Minibinder design notes: a toxin from Paracoccaceae

The target is a toxin from Paracoccaceae, possibly one domain of a longer protein.

Target sequence: MTKTIKWNAEKEKQLEEDTTRSHVSFPDCVIAIEEGRVLNNLAHPTRENQRILILNIEDYAYVVPYVLEEDGSWFLKTVFPSRKHTALYLTREKP

Starting binder, 94 residues: QKESYEYAVQLPRGREPSPDGRIERRSIRLTKFKNGKPIRDASFTLEIERDESGAALRRNRERAARALRRAAAVDPLIYRILARLALRLIERAQ

Predicted structure:
Amino acid sequence: MTKTIKWNAEKEKQLEEDTTRSHVSFPDCVIAIEEGRVLNNLAHPTRENQRILILNIEDYAYVVPYVLEEDGSWFLKTVFPSRKHTALYLTREKP
Amino acid sequence: QKESYEYAVQLPRGREPSPDGRIERRSIRLTKFKNGKPIRDASFTLEIERDESGAALRRNRERAARALRRAAAVDPLIYRILARLALRLIERAQ
Repeated sequence: MTKTIKWNAEKEKQLEEDTTRSHVSFPDCVIAIEEGRVLNNLAHPTRENQRILILNIEDYAYVVPYVLEEDGSWFLKTVFPSRKHTALYLTREKP
Repeated sequence: QKESYEYAVQLPRGREPSPDGRIERRSIRLTKFKNGKPIRDASFTLEIERDESGAALRRNRERAARALRRAAAVDPLIYRILARLALRLIERAQ
């Protein structure tokens, strides 16, 4: 049915106010997920209950650690751009 | 302990075209939680009109802005999130 995506309100505000890292925040992740722009979905390397989404947002790769909750919701922890994953999954780089 | 606020957004999979196929509707439901309990719930339907070739019309931004102003009047705390979601959906449609 419908996917539920959740996030912390204070973290969202922090991401939106931090213009030095990215113009991307959690709503952008929701759109990418809904449109199937998921480059990969991996187990988190160090946290047992977390996973990592790699999303294509405007032809750049973003890393989104998240928790899969018992009710099936995806609780997004943060989002940040990745030059490494952009090079790995996408042929175009931002200037 | 500090108060914790969260948002939950629900989007239906795929698109919901109008009966005549000219207008695509995307429903957005946003819920705000305080310490795990829902305290605000808002819905917004974005309408994307396309011309005969399937290209999204320029007036879609203005249509979204009008709907967002209505939503902001009802619950201004979620306006920022709805506006960003609506803008990205319109940009994606073009």

The structures and the binding outcomes below were all computed by structure prediction; none was measured.

Trial 1 made four edits to the parent, at this point the starting design: Glu6→Gln, Arg26→Gln, Ile81→Arg and Glu91→Ser. For this variant, binding to the target was predicted to persist unchanged, so the parent stayed. Glu6, on the binder's first strand, had rested against the target's Trp7 and Phe75; Gln6 kept only Phe75. On the second strand, Arg26 had formed a salt bridge with the target's Glu34, which Gln26 merely grazed. On the second helix, Ile81 gave up the target's Trp7, while Arg81 gained a salt bridge with Glu12. Residue 91 touched nothing before or after. One charge pair gained for one lost may explain the balance.

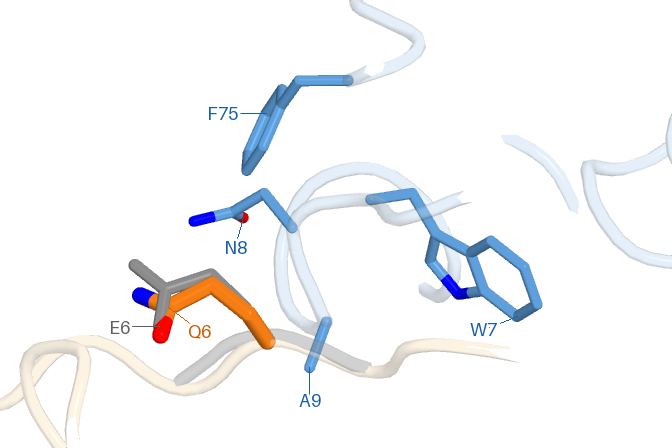
Close-up of Glu6→Gln, with the old side chain in gray, the new one in orange and the target's Trp7, Asn8, Ala9 and Phe75 in blue. The close-ups each come from a single predicted structure, whose polar contacts are dashed; only those that persist from model to model count as bonds in the text.

Trial 2 edited four positions on the binder's second helix: Leu85→Phe, Arg88→Met, Leu89→Arg and Arg92→Tyr. Variant against parent, predicted binding: a tie, and the parent stayed. Much changed underneath. Leu85 had covered the target's Pro27, Val30 and Ile31, and Leu89 had also met Ile31; their replacements made no steady contact. Arg88 lost its salt bridges with the target's Asp28 and Glu58, and Met88 sat against Glu35 instead. Tyr92 did not replace Arg92's salt bridge with Glu35. The binder's unedited Leu77 newly reached the target's Trp7 and Pro27, which may have offset part of the loss.

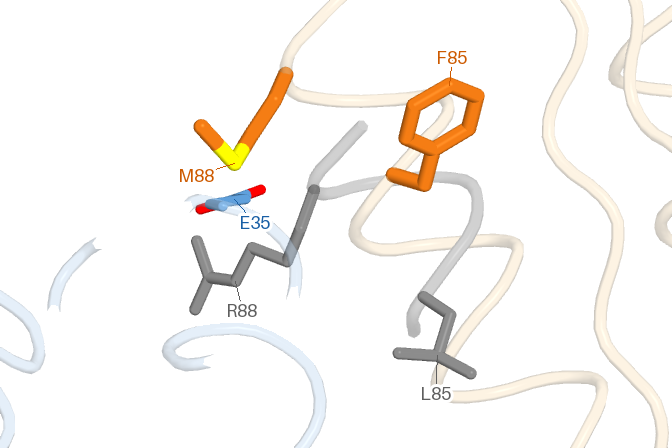
Close-up of Arg88→Met and Leu85→Phe, with the old binder laid onto the new pose and the target's Glu35 drawn.

Trial 3 carried Glu6→His, Ala8→Leu and Gly14→Asp. With these edits applied, binding was expected to stay flat, and the parent was kept. His6 exchanged the target's Trp7 for Lys6 and held on to Phe75. Ala8, on the same binder strand, had touched only the target's Lys6; the larger Leu8 reached Thr4 as well. Residue 14, in a loop, had no steady contact either way. The binder's Gln10 lost its packing against Thr4, so Leu8 may simply have taken over space that Gln10 had used.

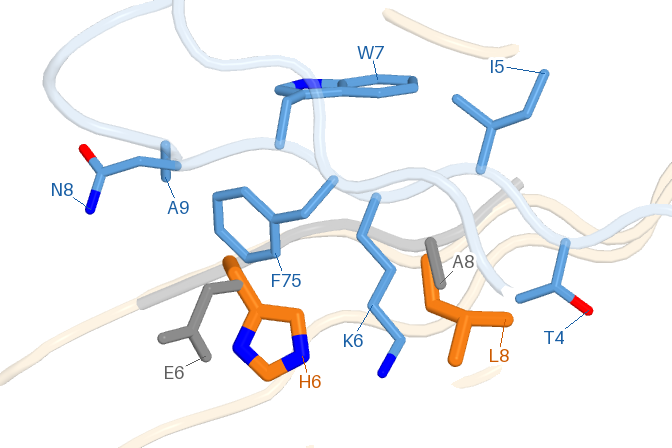
Close-up of Glu6→His and Ala8→Leu beside the target's Thr4, Ile5, Lys6, Trp7, Asn8, Ala9 and Phe75.

Trial 4 combined Pro12→Asp, Arg80→Phe, Leu85→Ala and Leu89→Met. Binding to the target was predicted to hold about where it was, and the parent stayed. Pro12, in a loop, had only grazed the target's Thr2 and Glu34, and Asp12 kept just the first of these. On the second helix, Phe80 settled against the target's Pro27, where Arg80 had barely met Glu16. Ala85 retained only a slight touch on Ile31, and Met89 made no steady contact. Phe80 may have supplied some of the nonpolar cover that the trimmed Leu85 no longer gave.

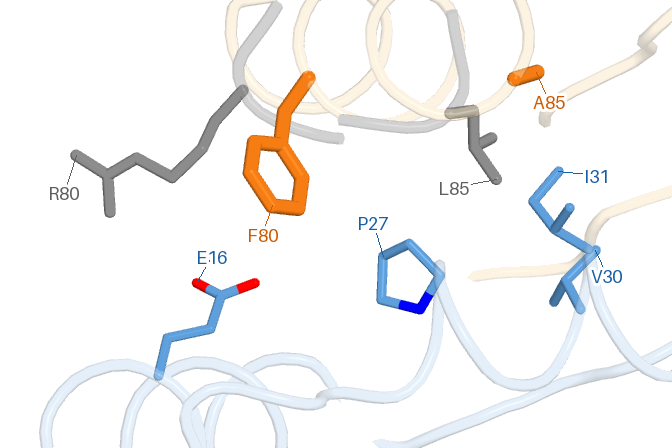
Close-up of Arg80→Phe and Leu85→Ala with the target's Glu16, Pro27, Val30 and Ile31.

Trial 5 replaced three side chains with alanine: Val9→Ala, Arg26→Ala and Leu57→Ala. Variant against parent, predicted binding: again a tie, with no change of parent. Val9, on the first strand, pairs through its backbone with the target's Ile5, and Ala9 preserved that pairing. It also kept contact with the target's Trp7 and Val30, though not with Ile5's side chain. Ala26 could form no salt bridge with Glu34. Leu57, on the first helix, lay away from the target throughout. Ala9 is smaller but still nonpolar, which probably suited these surroundings well enough.

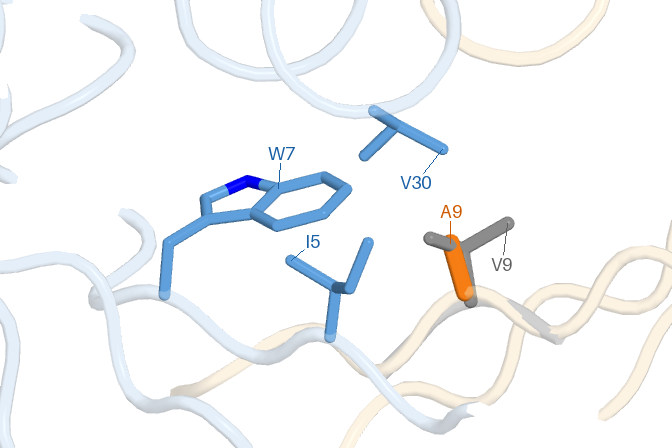
Close-up of Val9→Ala with the target's Ile5, Trp7 and Val30.

Trial 6 brought together Tyr5→Arg, Ala8→Leu, Arg13→Gln and Arg80→Leu. With these edits, binding was predicted to go down by a large margin, and the parent was retained. Arg5 kept the backbone hydrogen bond to the target's Ala9, and Leu8 touched Thr4 and Lys6 just as it had in trial 3. Gln13, in a loop, grazed the target's Met1 and Thr2, removing a positive charge that had sat near Lys3. Leu80 made no steady contact, and the binder's Ile81 lost Trp7. These modest changes do not explain so large a drop, and the edits were not separated.

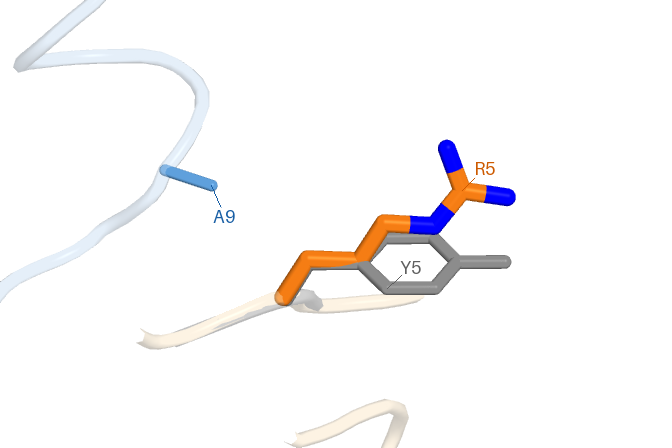
Close-up of Tyr5→Arg with the target's Ala9.

Trial 7 made the edits Tyr7→Leu, Val9→Lys and Arg84→Leu. For this variant, binding was predicted to deteriorate greatly, and the parent stayed. The model gave no dependable placement against the target, so the new contacts cannot be read. In the parent, Tyr7 paired with the target's Trp7 through its backbone and covered Trp7 and Ala9; Val9 sat among Ile5, Trp7 and Val30; and Arg84 formed a salt bridge with Asp28. A charged Lys9 in that largely nonpolar setting is one plausible cause, but the three edits came as a set.

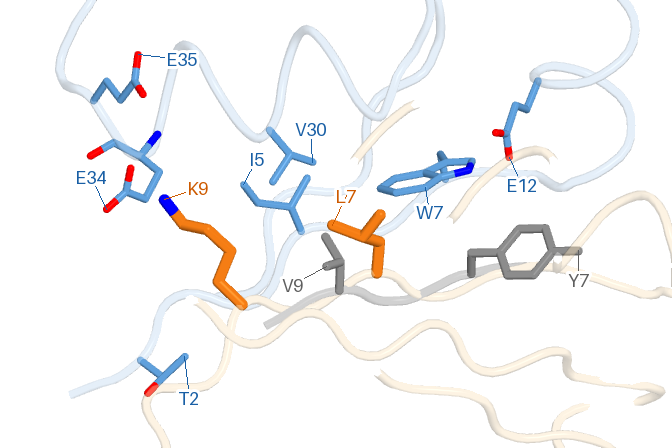
Close-up of Tyr7→Leu and Val9→Lys, with the variant laid onto the earlier design's pose and the target's Thr2, Ile5, Trp7, Glu12, Val30, Glu34 and Glu35 drawn.

Trial 8 consisted of Ala8→Thr, Arg13→Asp and Arg84→Lys. Variant against parent, predicted binding: no advantage to either, so the parent stood. Thr8 stayed against the target's Lys6. Asp13 gained a backbone-to-backbone hydrogen bond with Met1. On the second helix, Lys84 kept the salt bridge with the target's Asp28 but traded Pro27 for Ile31. The binder's Ile81 picked up Pro27, while its Leu85 lost Val30. Keeping a positive charge opposite Asp28 probably helped to hold the status quo.

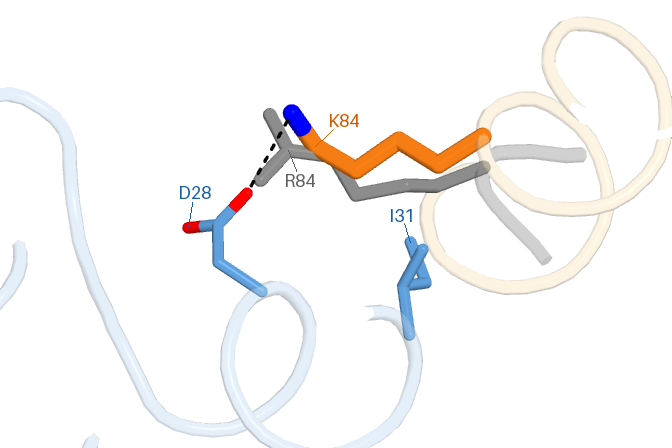
Close-up of Arg84→Lys, with the old binder laid onto the new pose and the target's Asp28 and Ile31 drawn.

Trial 9 applied Tyr5→Met, Glu6→Gln, Tyr7→Phe and Ile81→Leu. Binding was modelled as staying flat, and the parent did not change. Met5 maintained the backbone pairing with the target's Ala9. Gln6 again kept Phe75 and dropped Trp7. Phe7 preserved both the backbone pairing with Trp7 and the contacts with Trp7 and Ala9, while Leu81 exchanged the target's Glu12 for Pro27. Phe7 differs from Tyr7 only by a missing hydroxyl, which had no recorded hydrogen bond to lose, so little change there is reasonable.

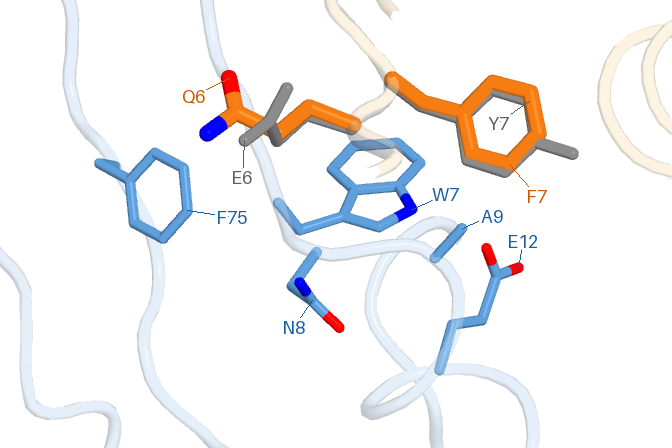
Close-up of Tyr7→Phe and Glu6→Gln with the target's Trp7, Asn8, Ala9, Glu12 and Phe75.

Trial 10 introduced Tyr7→Asn, Arg80→Gln, Arg84→His and Leu85→Ala. Binding to the target was predicted to persist unchanged, and the parent remained. Asn7 kept the backbone pairing and some contact with the target's Trp7, lost Ala9, and gained a hydrogen bond to Glu12. Gln80 reached Pro27. His84 gave up the salt bridge with Asp28 for a hydrogen bond to Glu35 and contact with Ile31, while Ala85 lost all steady contact. The binder's Arg92 also lost its salt bridge with Glu35. The new polar contacts may have made up for some of these losses.

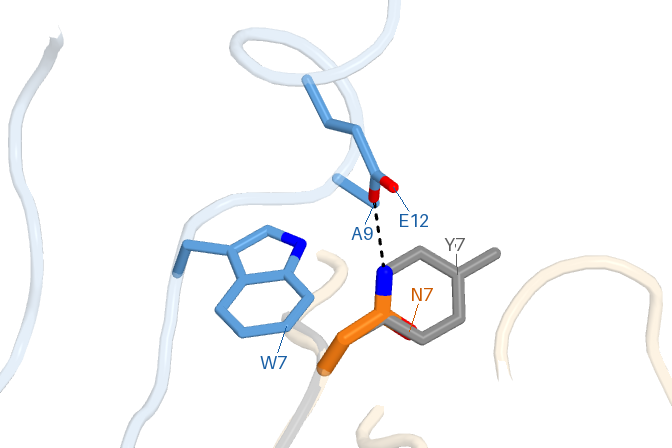
Close-up of Tyr7→Asn with the target's Trp7, Ala9 and Glu12.

Trial 11 tested Glu6→Asp, Leu85→Lys, Arg88→Ser and Arg92→Val. Variant against parent, predicted binding: a tie, so the parent stayed. Asp6 formed a hydrogen bond to the target's Asn8 and still met Phe75, and the binder's Tyr5 added a backbone hydrogen bond to Asn8. Lys85 left the nonpolar contacts of Leu85 for a salt bridge with Glu35. Ser88 and Val92 made no steady contact, so the salt bridges of both arginines were gone. Lys85 may have partly stood in for Arg92, since both can pair with Glu35.

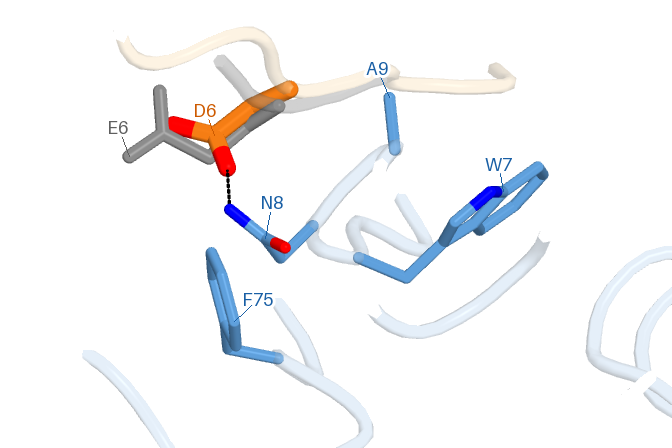
Close-up of Glu6→Asp with the target's Trp7, Asn8, Ala9 and Phe75.

Trial 12 joined Tyr5→Phe, Arg26→His, Arg80→Ala and Ile81→Val. With these in place, binding was expected to stay level, and the parent was kept. Phe5 retained the backbone pairing with the target's Ala9. His26 no longer engaged Glu34, and Ala80 lost the faint touch on Glu16. Val81 still met Trp7 but not Glu12. Val81 is shorter than Ile81 yet equally nonpolar, which fits its keeping the target's tryptophan while losing the glutamate.

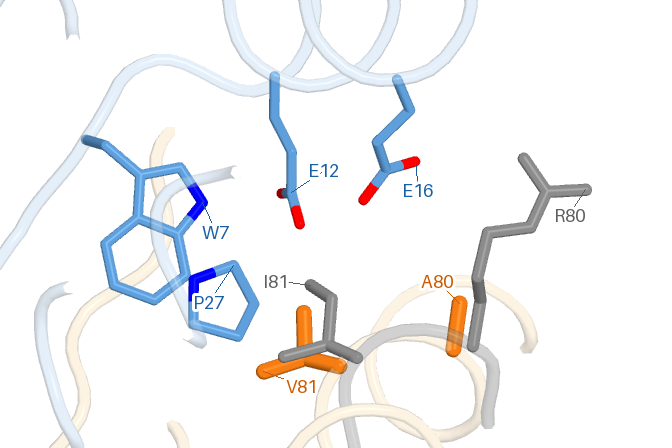
Close-up of Ile81→Val and Arg80→Ala with the target's Trp7, Glu12, Glu16 and Pro27.

Trial 13 held Tyr5→Trp, Glu6→Thr, Leu85→Phe and Glu91→Lys. For this variant, predicted binding was unchanged, and so was the parent. Trp5 kept the backbone pairing with the target's Ala9, and Thr6 stayed against both Trp7 and Phe75. Phe85 this time remained on Val30 and Ile31, losing only Pro27, which the binder's Ile81 now met. Lys91 had no steady contact. The binder's Arg92 lost its salt bridge with Glu35. The largely preserved nonpolar contacts may have kept the balance.

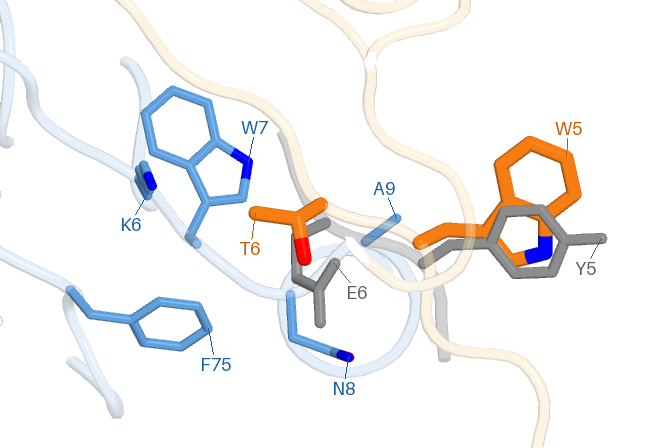
Close-up of Glu6→Thr and Tyr5→Trp with the target's Lys6, Trp7, Asn8, Ala9 and Phe75.

Trial 14 paired Glu6→Ser with Arg50→Lys and Leu77→Gln. Variant against parent, predicted binding: a large advantage to the variant, which became the new parent with all three edits. Ser6 only skimmed the target's Trp7, Asn8, Ala9 and Phe75, less contact than Glu6 had made. Residue 50, in a loop, touched nothing before or after, and Gln77, on the second helix, just grazed Glu12. The binder's Leu11 even lost Val30. The contacts therefore do not explain the gain, and no single edit can be credited.

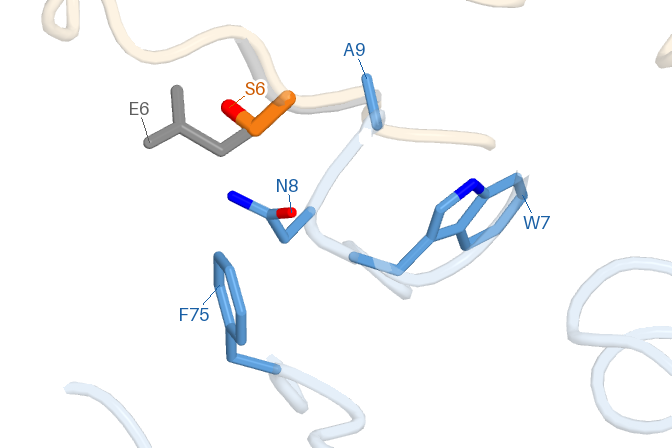
Close-up of Glu6→Ser with the target's Trp7, Asn8, Ala9 and Phe75.

Trial 15, built on that new parent, made the edits Val9→Leu, Arg13→Pro, Arg84→Lys and Arg92→Met. With them, binding was predicted to go down plainly, and the parent stayed. Leu9 kept its backbone pairing with the target's Ile5 but lost side-chain contact with it. Pro13 moved onto Met1. Lys84 held the salt bridge with Asp28 but lost Arg84's hydrogen bond to the backbone of His23 and its contact with Pro27. Met92 rested on Glu35 without a charge to pair with it. Ala9 and Lys84 had lost similar packing in tied trials, so the contacts do not single out a cause.

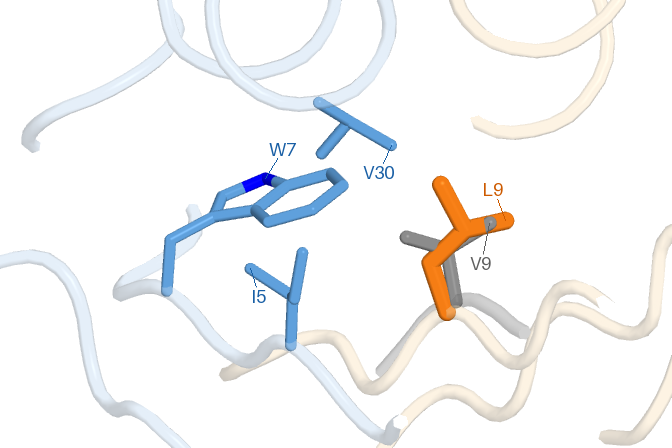
Close-up of Val9→Leu with the target's Ile5, Trp7 and Val30.

Trial 16 contained Tyr7→Phe, Leu11→Val, Arg80→Gly and Arg88→Asn. Binding to the target was predicted to improve, and all four edits were carried into a new parent. Phe7 again kept every contact of Tyr7 with the target's Trp7 and Ala9, and Val11 stayed against Glu34. Gly80 gave up a salt bridge with Glu16. Asn88 replaced salt bridges with Asp28 and Glu58 by a hydrogen bond to Asp28, still touching Ile31. The interface gained no obvious new contact, so the source of the improvement is unclear.

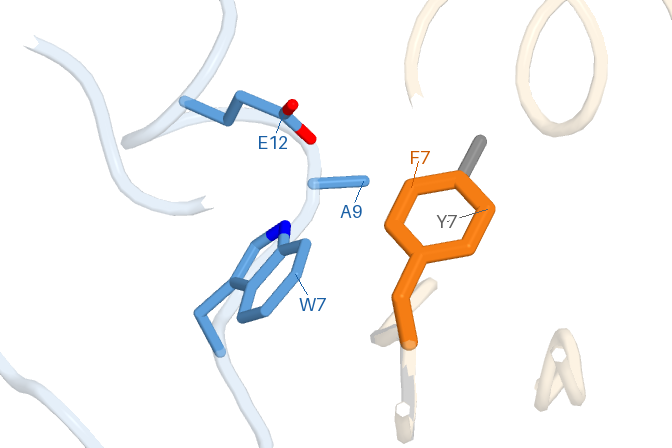
Close-up of Tyr7→Phe with the target's Trp7, Ala9 and Glu12.

Trial 17 put Ala8→Arg, Leu85→Gln and Leu89→Phe into this latest parent. Variant against parent, predicted binding: a large advantage to the parent, which was kept. Arg8 lay against the target's Thr4 and Lys6. Gln85 kept Ile31 but lost Pro27 and Val30, and Phe89 lost Ile31 altogether. The binder's Gln10 also lost its hydrogen bond to Thr4. Arg8 placed a positive charge beside the positive Lys6, which may have contributed, though the three edits were not separated.

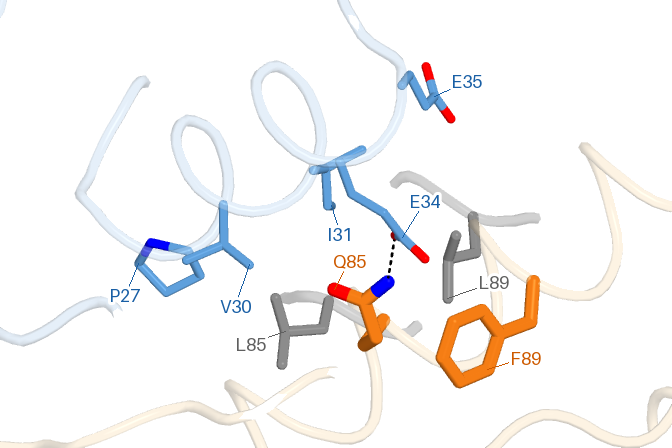
Close-up of Leu85→Gln and Leu89→Phe with the target's Pro27, Val30, Ile31, Glu34 and Glu35.

The best design was therefore the parent from trial 16, predicted to bind far better than the starting binder. It carries Glu6→Ser, Tyr7→Phe, Leu11→Val, Arg50→Lys, Leu77→Gln, Arg80→Gly and Arg88→Asn.

Best design: QKESYSFAVQVPRGREPSPDGRIERRSIRLTKFKNGKPIRDASFTLEIEKDESGAALRRNRERAARALRRAAAVDPQIYGILARLALNLIERAQ

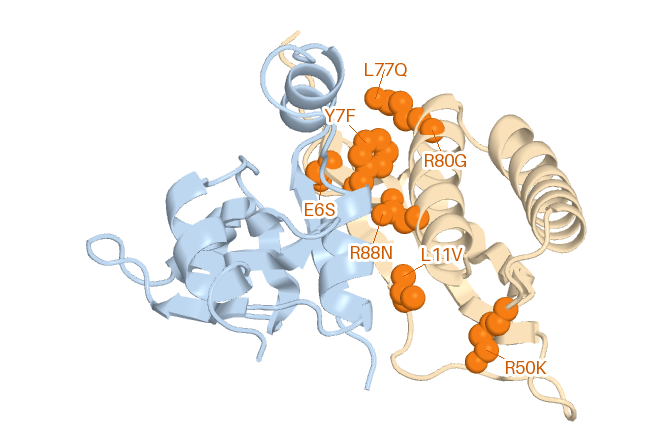
The whole final complex, with the target in pale blue, the binder in pale orange and the side chains that differ from the start as orange spheres.

What the predictions favor for this target is, first, a binder strand that pairs through the backbone of residues 5, 7 and 9 with the target's Ala9, Trp7 and Ile5. Position 5 tolerated Phe, Trp and Met; its one charged replacement, Arg, appeared in a variant that fell sharply. Position 7 suits an aromatic side chain against Trp7, and Phe served as well as Tyr. Asn was tolerated there. Position 9 wants a modest nonpolar side chain: Val is the safe choice and Ala tied, while Leu and Lys appeared only in losing sets.

Position 6 accepted many polar side chains, and Ser there was part of the largest gain. Position 8 is best kept small and uncharged: Ala and Thr were fine, Leu gave mixed results, and Arg, next to the target's Lys6, came with a large loss.

The second helix faces a mixed surface, nonpolar at Pro27, Val30 and Ile31 and acidic at Asp28 and Glu35. The best design keeps Leu85 and Leu89 for the first, and Arg84 and Arg92 for the second. Most of these contacts proved individually expendable in the predictions: position 85 tied as Phe, Ala and Lys, and His84 also tied. At position 88, Asn was part of an improvement despite losing two salt bridges, so more charge pairs did not reliably mean better predicted binding.

The main things to avoid are positive charge beside Lys6 or within the nonpolar surroundings of position 9, and several simultaneous changes to the strand and helix contacts. Because the edits came in groups, these remain leanings, best checked one edit at a time.